# Point mutations in a minibinder for a bacterial DUF59 domain-containing protein

Target, a bacterial DUF59 domain-containing protein: MVETAEFNEQDVLEKLKGIIDPELEVNIVDLGLVYKINLNGNGGIALDMTLTAKGCPISNVIKYEVEEALKSIPGVNDVTVNFVWEPEWNPSMIKSDALKRLKTH

Starting minibinder: SRRDRLIRLMARLYRRFGRRSPKMREALLDAYEAFRNHPDISDEKMARHLRYVIRVVRKAVRRQ

This is the structural model for those sequences.
């Protein structure tokens, strides 16, 4: 019943917004950690993303959560998550609304 | 010590929930080994990361 290609980039972004960075406790989209989303038209997703620091001890748990969240989208059959380090992430990549929520208190 | 308690809790998560899938097993093992081998991680940072791991495991249990 669900057609292939029923999902789009917005569906991917919505799922990714449910994934919270353990250091800053803001979702990975609003932190600017999602660099590139490629949809292949056959249910495949290739995600290029980064982390706030390269030496994160739970990076593979984050990768697991991202993969499972994207696989839950109807029509998705293959997910590849690549951690990339260029450009190096910095706080200026945080979306303006999320930055206000990170201010002290 | 608190660090030793946190590392033992991570080991329990691996033993208890690592059988659910090969990918979950690998992710939990990598996290456990990273906690053991990262002497510069503060106890507070380790605790935050462990809370995240627990949340991921809880989600996975609800999906299965």
């Amino acid at each position: 019943m669900v057609e292939t290609a029923e999902f789009n980039e917005q569906d991917v972004l919505e799922k990714l917004k449910g994934i919270i960075d353990p250091e800053l406790e803001v979702n990975i989209v609003d932190l600017g950690l999602v660099y590139k989303i490629n949809l292949n038209g056959n249910g495949g997703i290739a995600l290029d993303m980064t982390l706030t620091a390269k030496g994160c001890p739970i990076s593979n748990v984050i990768k697991y959560e991202v993969e499972e969240a994207l696989k839950s989208i109807p029509g998705v059959n293959d997910v590849t998550v690549n951690f990339v380090w260029e450009p190096e992430w910095n706080p200026s990549m945080i979306k303006s609304d999320a930055l206000k929520r990170l201010k002290t208190h | 010590s608190r660090r030793d308690r946190l590392i033992r809790l991570m080991a329990r998560l691996y033993r208890r929930f690592g059988r659910r899938s090969p990918k979950m097993r690998e992710a939990l093992l990598d996290a456990y080994e990273a906690f053991r081998n990262h002497p510069d991680i503060s106890d507070e940072k380790m605790a935050r990361h462990l809370r995240y791991v627990i949340r991921v495991v809880r989600k996975a249990v609800r999906r299965q």

All structures and changes in binding described here come from computational prediction rather than measurement.

## Arg63→Thr

Arg63, on the binder's third helix, only grazes the target's Glu68 and Ala69. With threonine there, the design is predicted to bind about as well as the starting sequence, which remains the incumbent.

Thr63 makes no lasting contact with the target, and binder Lys59 loses its salt bridge to target Glu65. These charges at the rim probably contribute little, perhaps because water competes well for exposed ion pairs.

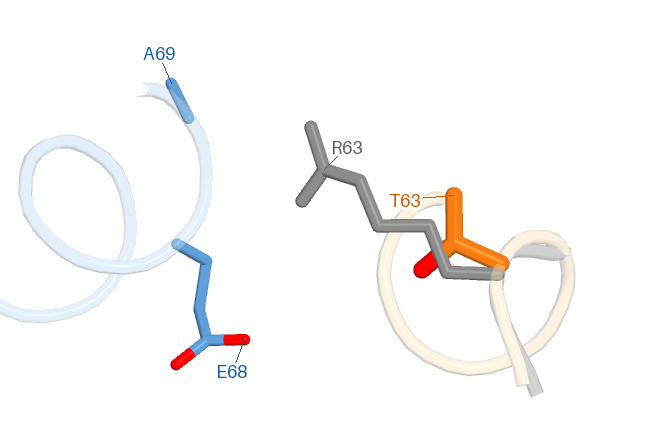
Arg63→Thr beside target Glu68 and Ala69, with the old side chain in gray, the new one in orange and the target's residues in blue. Here and below, any dashes link polar atoms that lie close in one sampled model; the text follows the consensus of the predictions, so the two can differ.

## Ala27→Leu

Ala27, on the binder's second helix, rests against target Val61. Swapping it for leucine is expected to reduce affinity, so the incumbent keeps alanine.

Leu27 reaches target Asn60 and Tyr64 as well as Val61. Binder Arg63 gains a salt bridge to target Glu68, while binder Lys23 loses both its bridge to target Glu67 and its proximity to the like-charged Lys71. One reading is that leucine is too bulky here and nudges the helix out of position, despite touching more of the target.

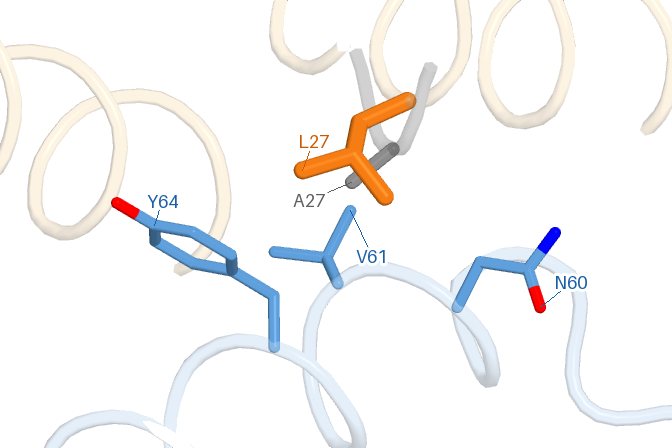
Ala27→Leu with target Asn60, Val61 and Tyr64.

## His38→Met

His38 lies in the loop between the binder's second and third helices, making only glancing contact with target Gly55 and Pro57. The methionine variant is predicted to bind better and becomes the incumbent.

Met38 packs against Pro57, while binder Ile41 gives up its contact there. A flexible, nonpolar side chain probably covers the proline ring more comfortably than a polar imidazole can.

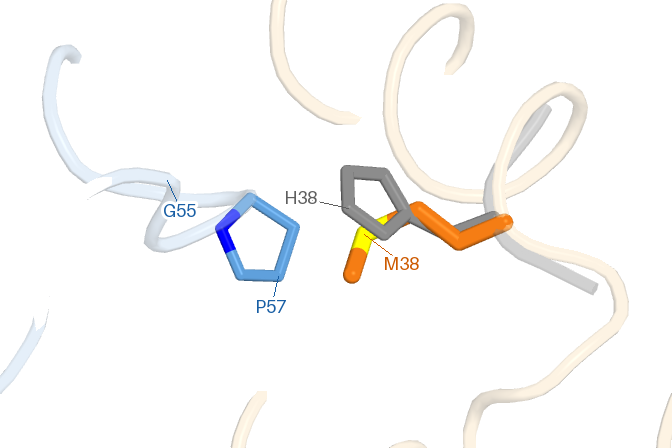
His38→Met near target Gly55 and Pro57.

## Arg48→His

On the third helix, binder Arg48 lies against target Pro22 and forms a salt bridge with target Glu23. Histidine leaves predicted binding essentially unchanged, and arginine stays.

His48 hydrogen-bonds to the backbone of Pro22 instead. Binder Tyr52 picks up a hydrogen bond to the backbone of target Ile20 but leaves Val61, and binder Asp30 settles against target Asn60. These exchanges may balance out, or the salt bridge may be worth little.

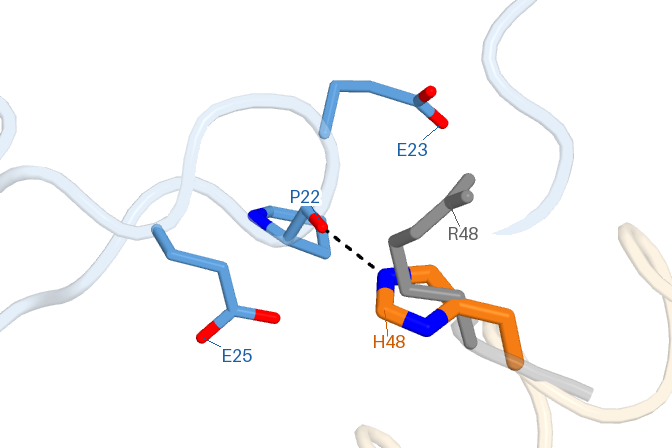
Arg48→His with target Pro22, Glu23 and Glu25.

## Phe35→Ser

Binder Phe35, on the second helix, covers target Pro57 and Ile58. By the model, the serine version is about as likely to bind as the incumbent, and it is not carried forward.

Ser35 only brushes Pro57, so a large hydrophobic contact disappears at no apparent cost. Other binder residues, including Met38 and His49, may cover this patch well enough.

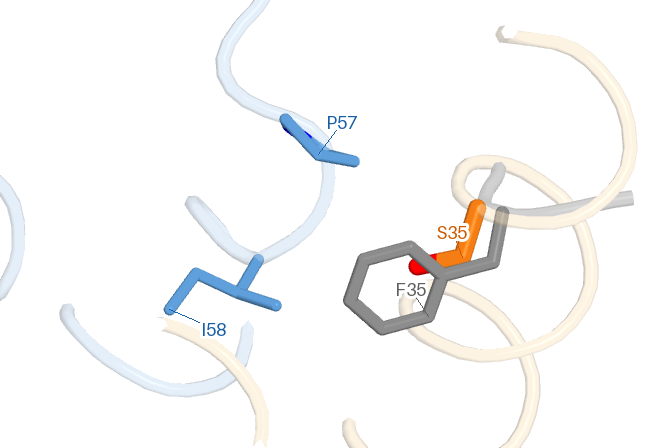
Phe35→Ser beside target Pro57 and Ile58.

## Met24→Leu

Met24, on the binder's second helix, leans on target Tyr64. With leucine in its place the modelled interface improves, and this design takes over as the incumbent.

Leu24 touches the same tyrosine, so the contacts alone do not explain the gain. Leucine has fewer rotatable bonds than methionine and may present a better-ordered hydrophobic surface to the ring.

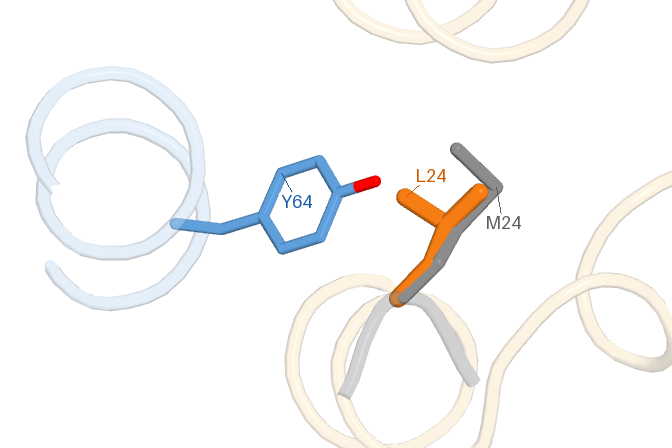
Met24→Leu against target Tyr64.

## Tyr52→Phe

Binder Tyr52, on the third helix, sits among target Pro22, Ile58, Val61 and Ile62 and hydrogen-bonds to Glu65. Removing its hydroxyl to give phenylalanine is predicted to strengthen binding. Phe52 joins Leu24 and Met38 in the new incumbent.

The ring keeps those hydrophobic neighbors, adds target Ile19 and Ile20, and now packs against Glu65. Elsewhere, binder Ala31 meets target Ile58, and binder Arg48 reaches the Pro22 backbone and Glu25. The hydroxyl may have been an awkward fit in this largely nonpolar pocket, costing more than its hydrogen bond returned.

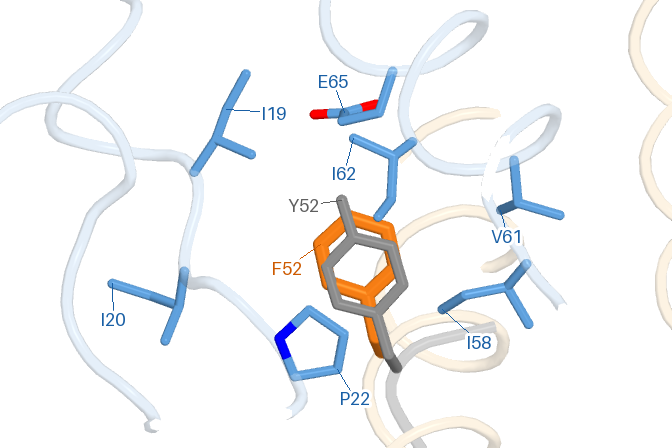
Tyr52→Phe among target Ile19, Ile20, Pro22, Ile58, Val61, Ile62 and Glu65.

## Phe52→Lys

The binder's Phe52 spans the target pocket from Ile19, Ile20 and Pro22 across to Ile58, Val61, Ile62 and Glu65. Lysine is expected to give similar affinity, so the incumbent holds.

Lys52 lays its chain along Pro22 and Ile58, hydrogen-bonds to the Ile20 backbone and forms a salt bridge with Glu65. Binder Arg48 loses its contacts with Pro22 and Glu25, and binder Arg51 its bridge to Glu25. Lysine's flexibility probably lets its charged tip find partners that offset the lost packing.

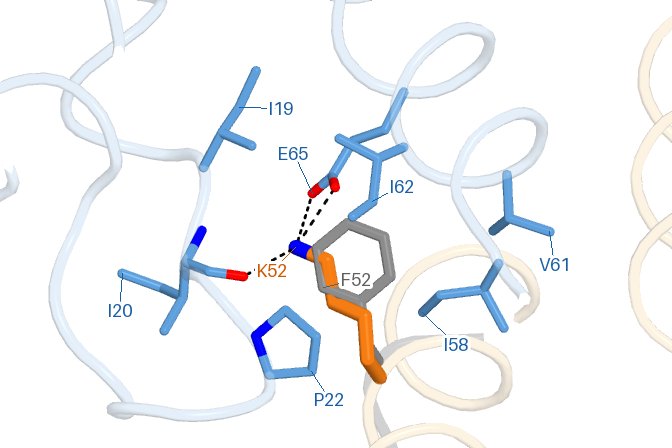
Phe52→Lys in the target pocket around Ile20, Pro22, Ile58 and Glu65.

## Arg48→Tyr

In the incumbent, binder Arg48 hydrogen-bonds to the backbone of target Pro22, pairs with Glu23 and lies against Glu25. A tyrosine here is predicted to bind neither better nor worse and is not adopted.

Tyr48 simply packs against Glu23. On the binder, Lys45 stops packing on that glutamate, His49 loses its hydrogen bond to it, and Ala31 leaves target Ile58. As with histidine, the result suggests that position 48 does not need arginine's salt bridge.

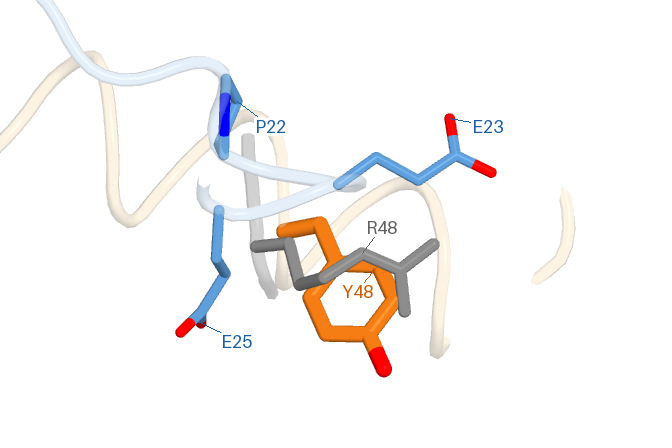
Arg48→Tyr with target Pro22, Glu23 and Glu25.

## His49→Glu

Binder His49, on the third helix, touches two target loops, at Pro22 and Glu23 on one and Pro57 and Ile58 on the other, and hydrogen-bonds to Glu23. Glutamate makes little difference to the modelled affinity, and histidine is retained.

Glu49 still packs on Pro57 and Ile58 but places a negative charge near Glu23. Binder Lys45 and Arg48 lose some of their hold on that loop, while binder Lys59 gains a hydrogen bond to the backbone of target Gly18. The preserved packing may matter more than the charge mismatch.

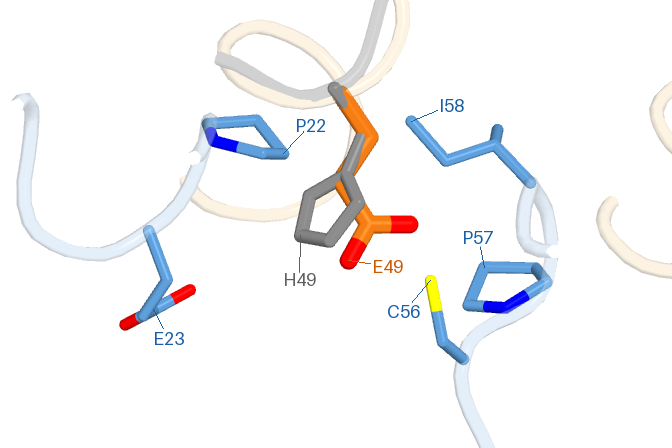
His49→Glu between target Pro22, Glu23, Pro57 and Ile58.

## Val53→Thr

Val53, on the binder's third helix, contacts target Ile58 and Val61. The threonine design is predicted to bind on a par with the incumbent, which stays in place.

Thr53 keeps Val61 but not Ile58. Binder Arg48 also slips off target Glu25, and Phe52 off Glu65. Threonine has nearly the shape of valine, which probably explains why the added polarity is tolerated.

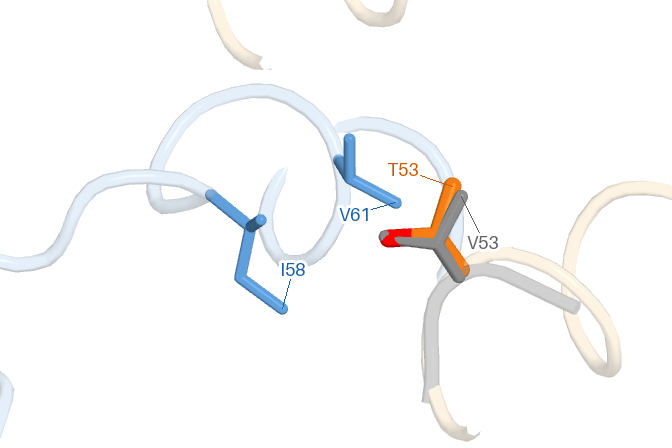
Val53→Thr next to target Ile58 and Val61.

## Phe52→Met

This mutation replaces the binder ring that touches target Ile19, Ile20, Pro22, Ile58, Val61, Ile62 and Glu65. Predicted affinity stays about level, and Phe52 is kept.

Met52 packs only against Pro22 and Ile58. Binder Lys45 loses its salt bridge to target Glu23, and Arg48 lets go of Pro22 and Glu25. Since methionine and lysine both match phenylalanine, its broad packing appears dispensable. Its advantage over tyrosine may owe more to shedding a rigidly placed hydroxyl.

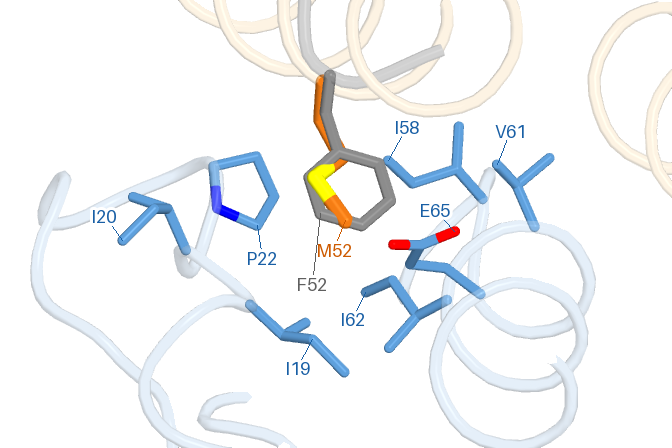
Phe52→Met in the target pocket around Pro22, Ile58, Val61 and Ile62.

## Arg48→Glu

Glutamate reverses the charge of binder Arg48, which contacts the Pro22 backbone and the acidic Glu23 and Glu25 of the target. The model makes this design no more or less likely to bind, so the incumbent is unchanged.

Glu48 hardly reaches Pro22 or Glu23. Binder Lys45 no longer packs on Glu23, nor Phe52 on target Glu65. With histidine, tyrosine and glutamate all tolerated, position 48 is probably exposed enough for an ill-matched side chain to turn toward solvent.

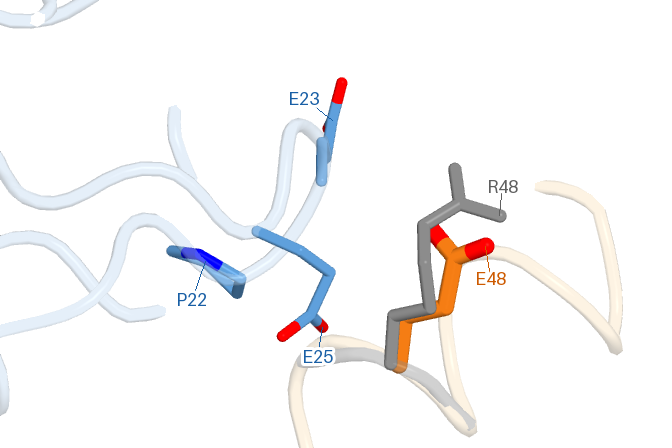
Arg48→Glu with target Pro22, Glu23 and Glu25.

## His49→Val

Valine replaces binder His49, which packs on target Pro22, Glu23, Pro57 and Ile58 and hydrogen-bonds to Glu23. The mutation is predicted to weaken binding sharply and is discarded.

Val49 reaches only Ile58. Binder Arg48 loses its bonds to Pro22 and Glu23, and Ala31 leaves Ile58, although Lys59 gains a hydrogen bond to the target's Gly18 backbone. Glutamate also gave up the histidine's hydrogen bond without a penalty, so that loss alone is an unlikely cause. More plausibly, short, β-branched valine cannot reach Pro57 and leaves a gap between the target loops.

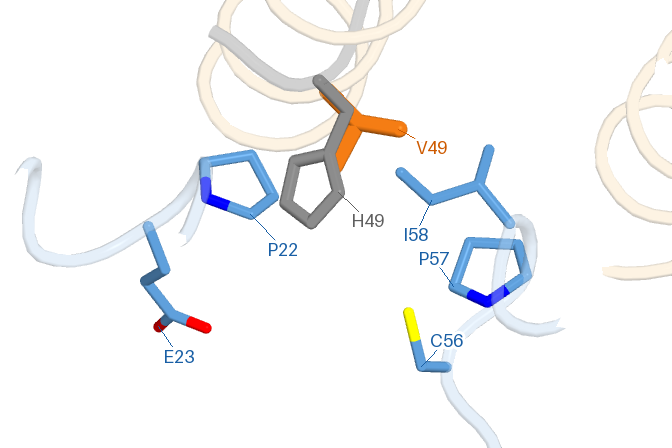
His49→Val between target Pro22, Glu23, Pro57 and Ile58.

## Arg51→Asp

Binder Arg51, on the third helix, forms a salt bridge with target Glu25. Aspartate is expected to leave affinity much as it is, and the incumbent keeps arginine.

Asp51 has no persistent target contact, and binder Ala31 comes away from target Ile58. This looks like another peripheral ion pair of little value, with aspartate probably too short to bring its charge near Glu25.

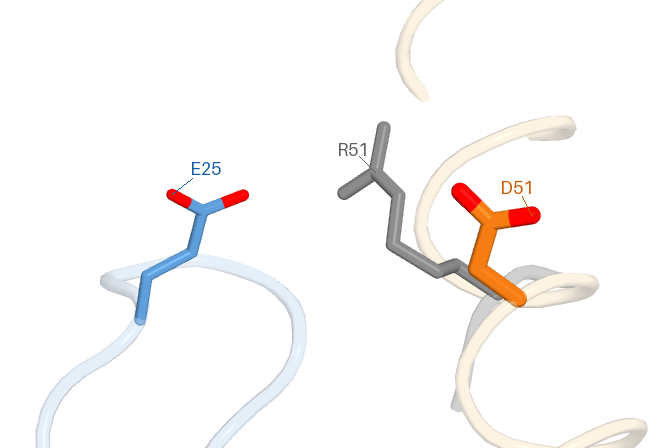
Arg51→Asp near target Glu25.

## Ala31→Gly

The methyl group of binder Ala31, on the second helix, touches target Ile58. With glycine the modelled interface neither improves nor deteriorates appreciably, so alanine remains.

Gly31 only skims Pro57 and Ile58. Binder Lys59 gains a hydrogen bond to the backbone of target Gly18, while Arg48 loses Pro22 and Glu25. The methyl contact seems minor, consistent with its disappearance in other designs that show no predicted loss.

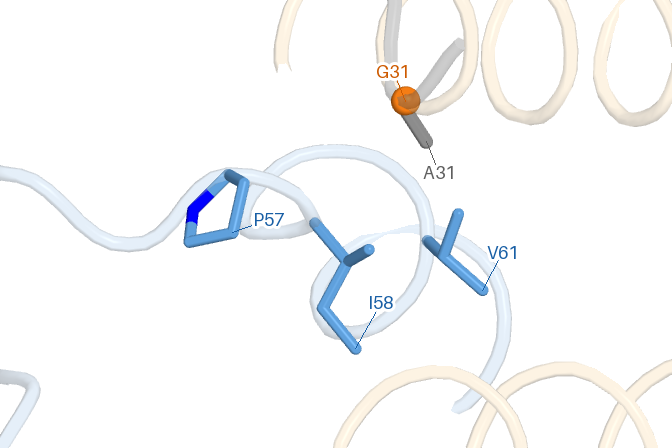
Ala31→Gly beside target Pro57, Ile58 and Val61.

## What this target wants from a binder

The best design carries Met24→Leu + His38→Met + Tyr52→Phe. It is predicted to bind far better than the starting minibinder, and its modelled interface is a confident one.

Final sequence: SRRDRLIRLMARLYRRFGRRSPKLREALLDAYEAFRNMPDISDEKMARHLRFVIRVVRKAVRRQ

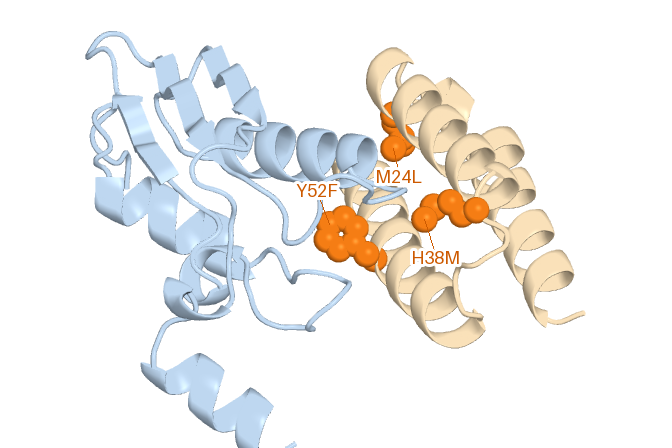
The final complex, with the target in pale blue, the binder in pale orange and the side chains that differ from the start as orange spheres.

The predictions favor well-fitted, mostly nonpolar coverage of the target surface formed by Pro22, Pro57, Ile58, Val61 and Tyr64. On the binder, that means leucine at 24 against Tyr64, methionine at 38 against Pro57, and a small residue at 27 facing Val61. At 52, phenylalanine is favored over tyrosine, though methionine and lysine do about as well. Position 49 appears to need enough reach to contact both Pro57 and Ile58, which histidine and glutamate provide.

The model is largely indifferent to the binder's arginines at 48, 51 and 63, even though they face target glutamates. It also tolerates glycine at 31, serine at 35 and threonine at 53, each tested singly. What the predictions argue against is leucine's bulk at 27 and, most strongly, a short, branched residue such as valine at 49.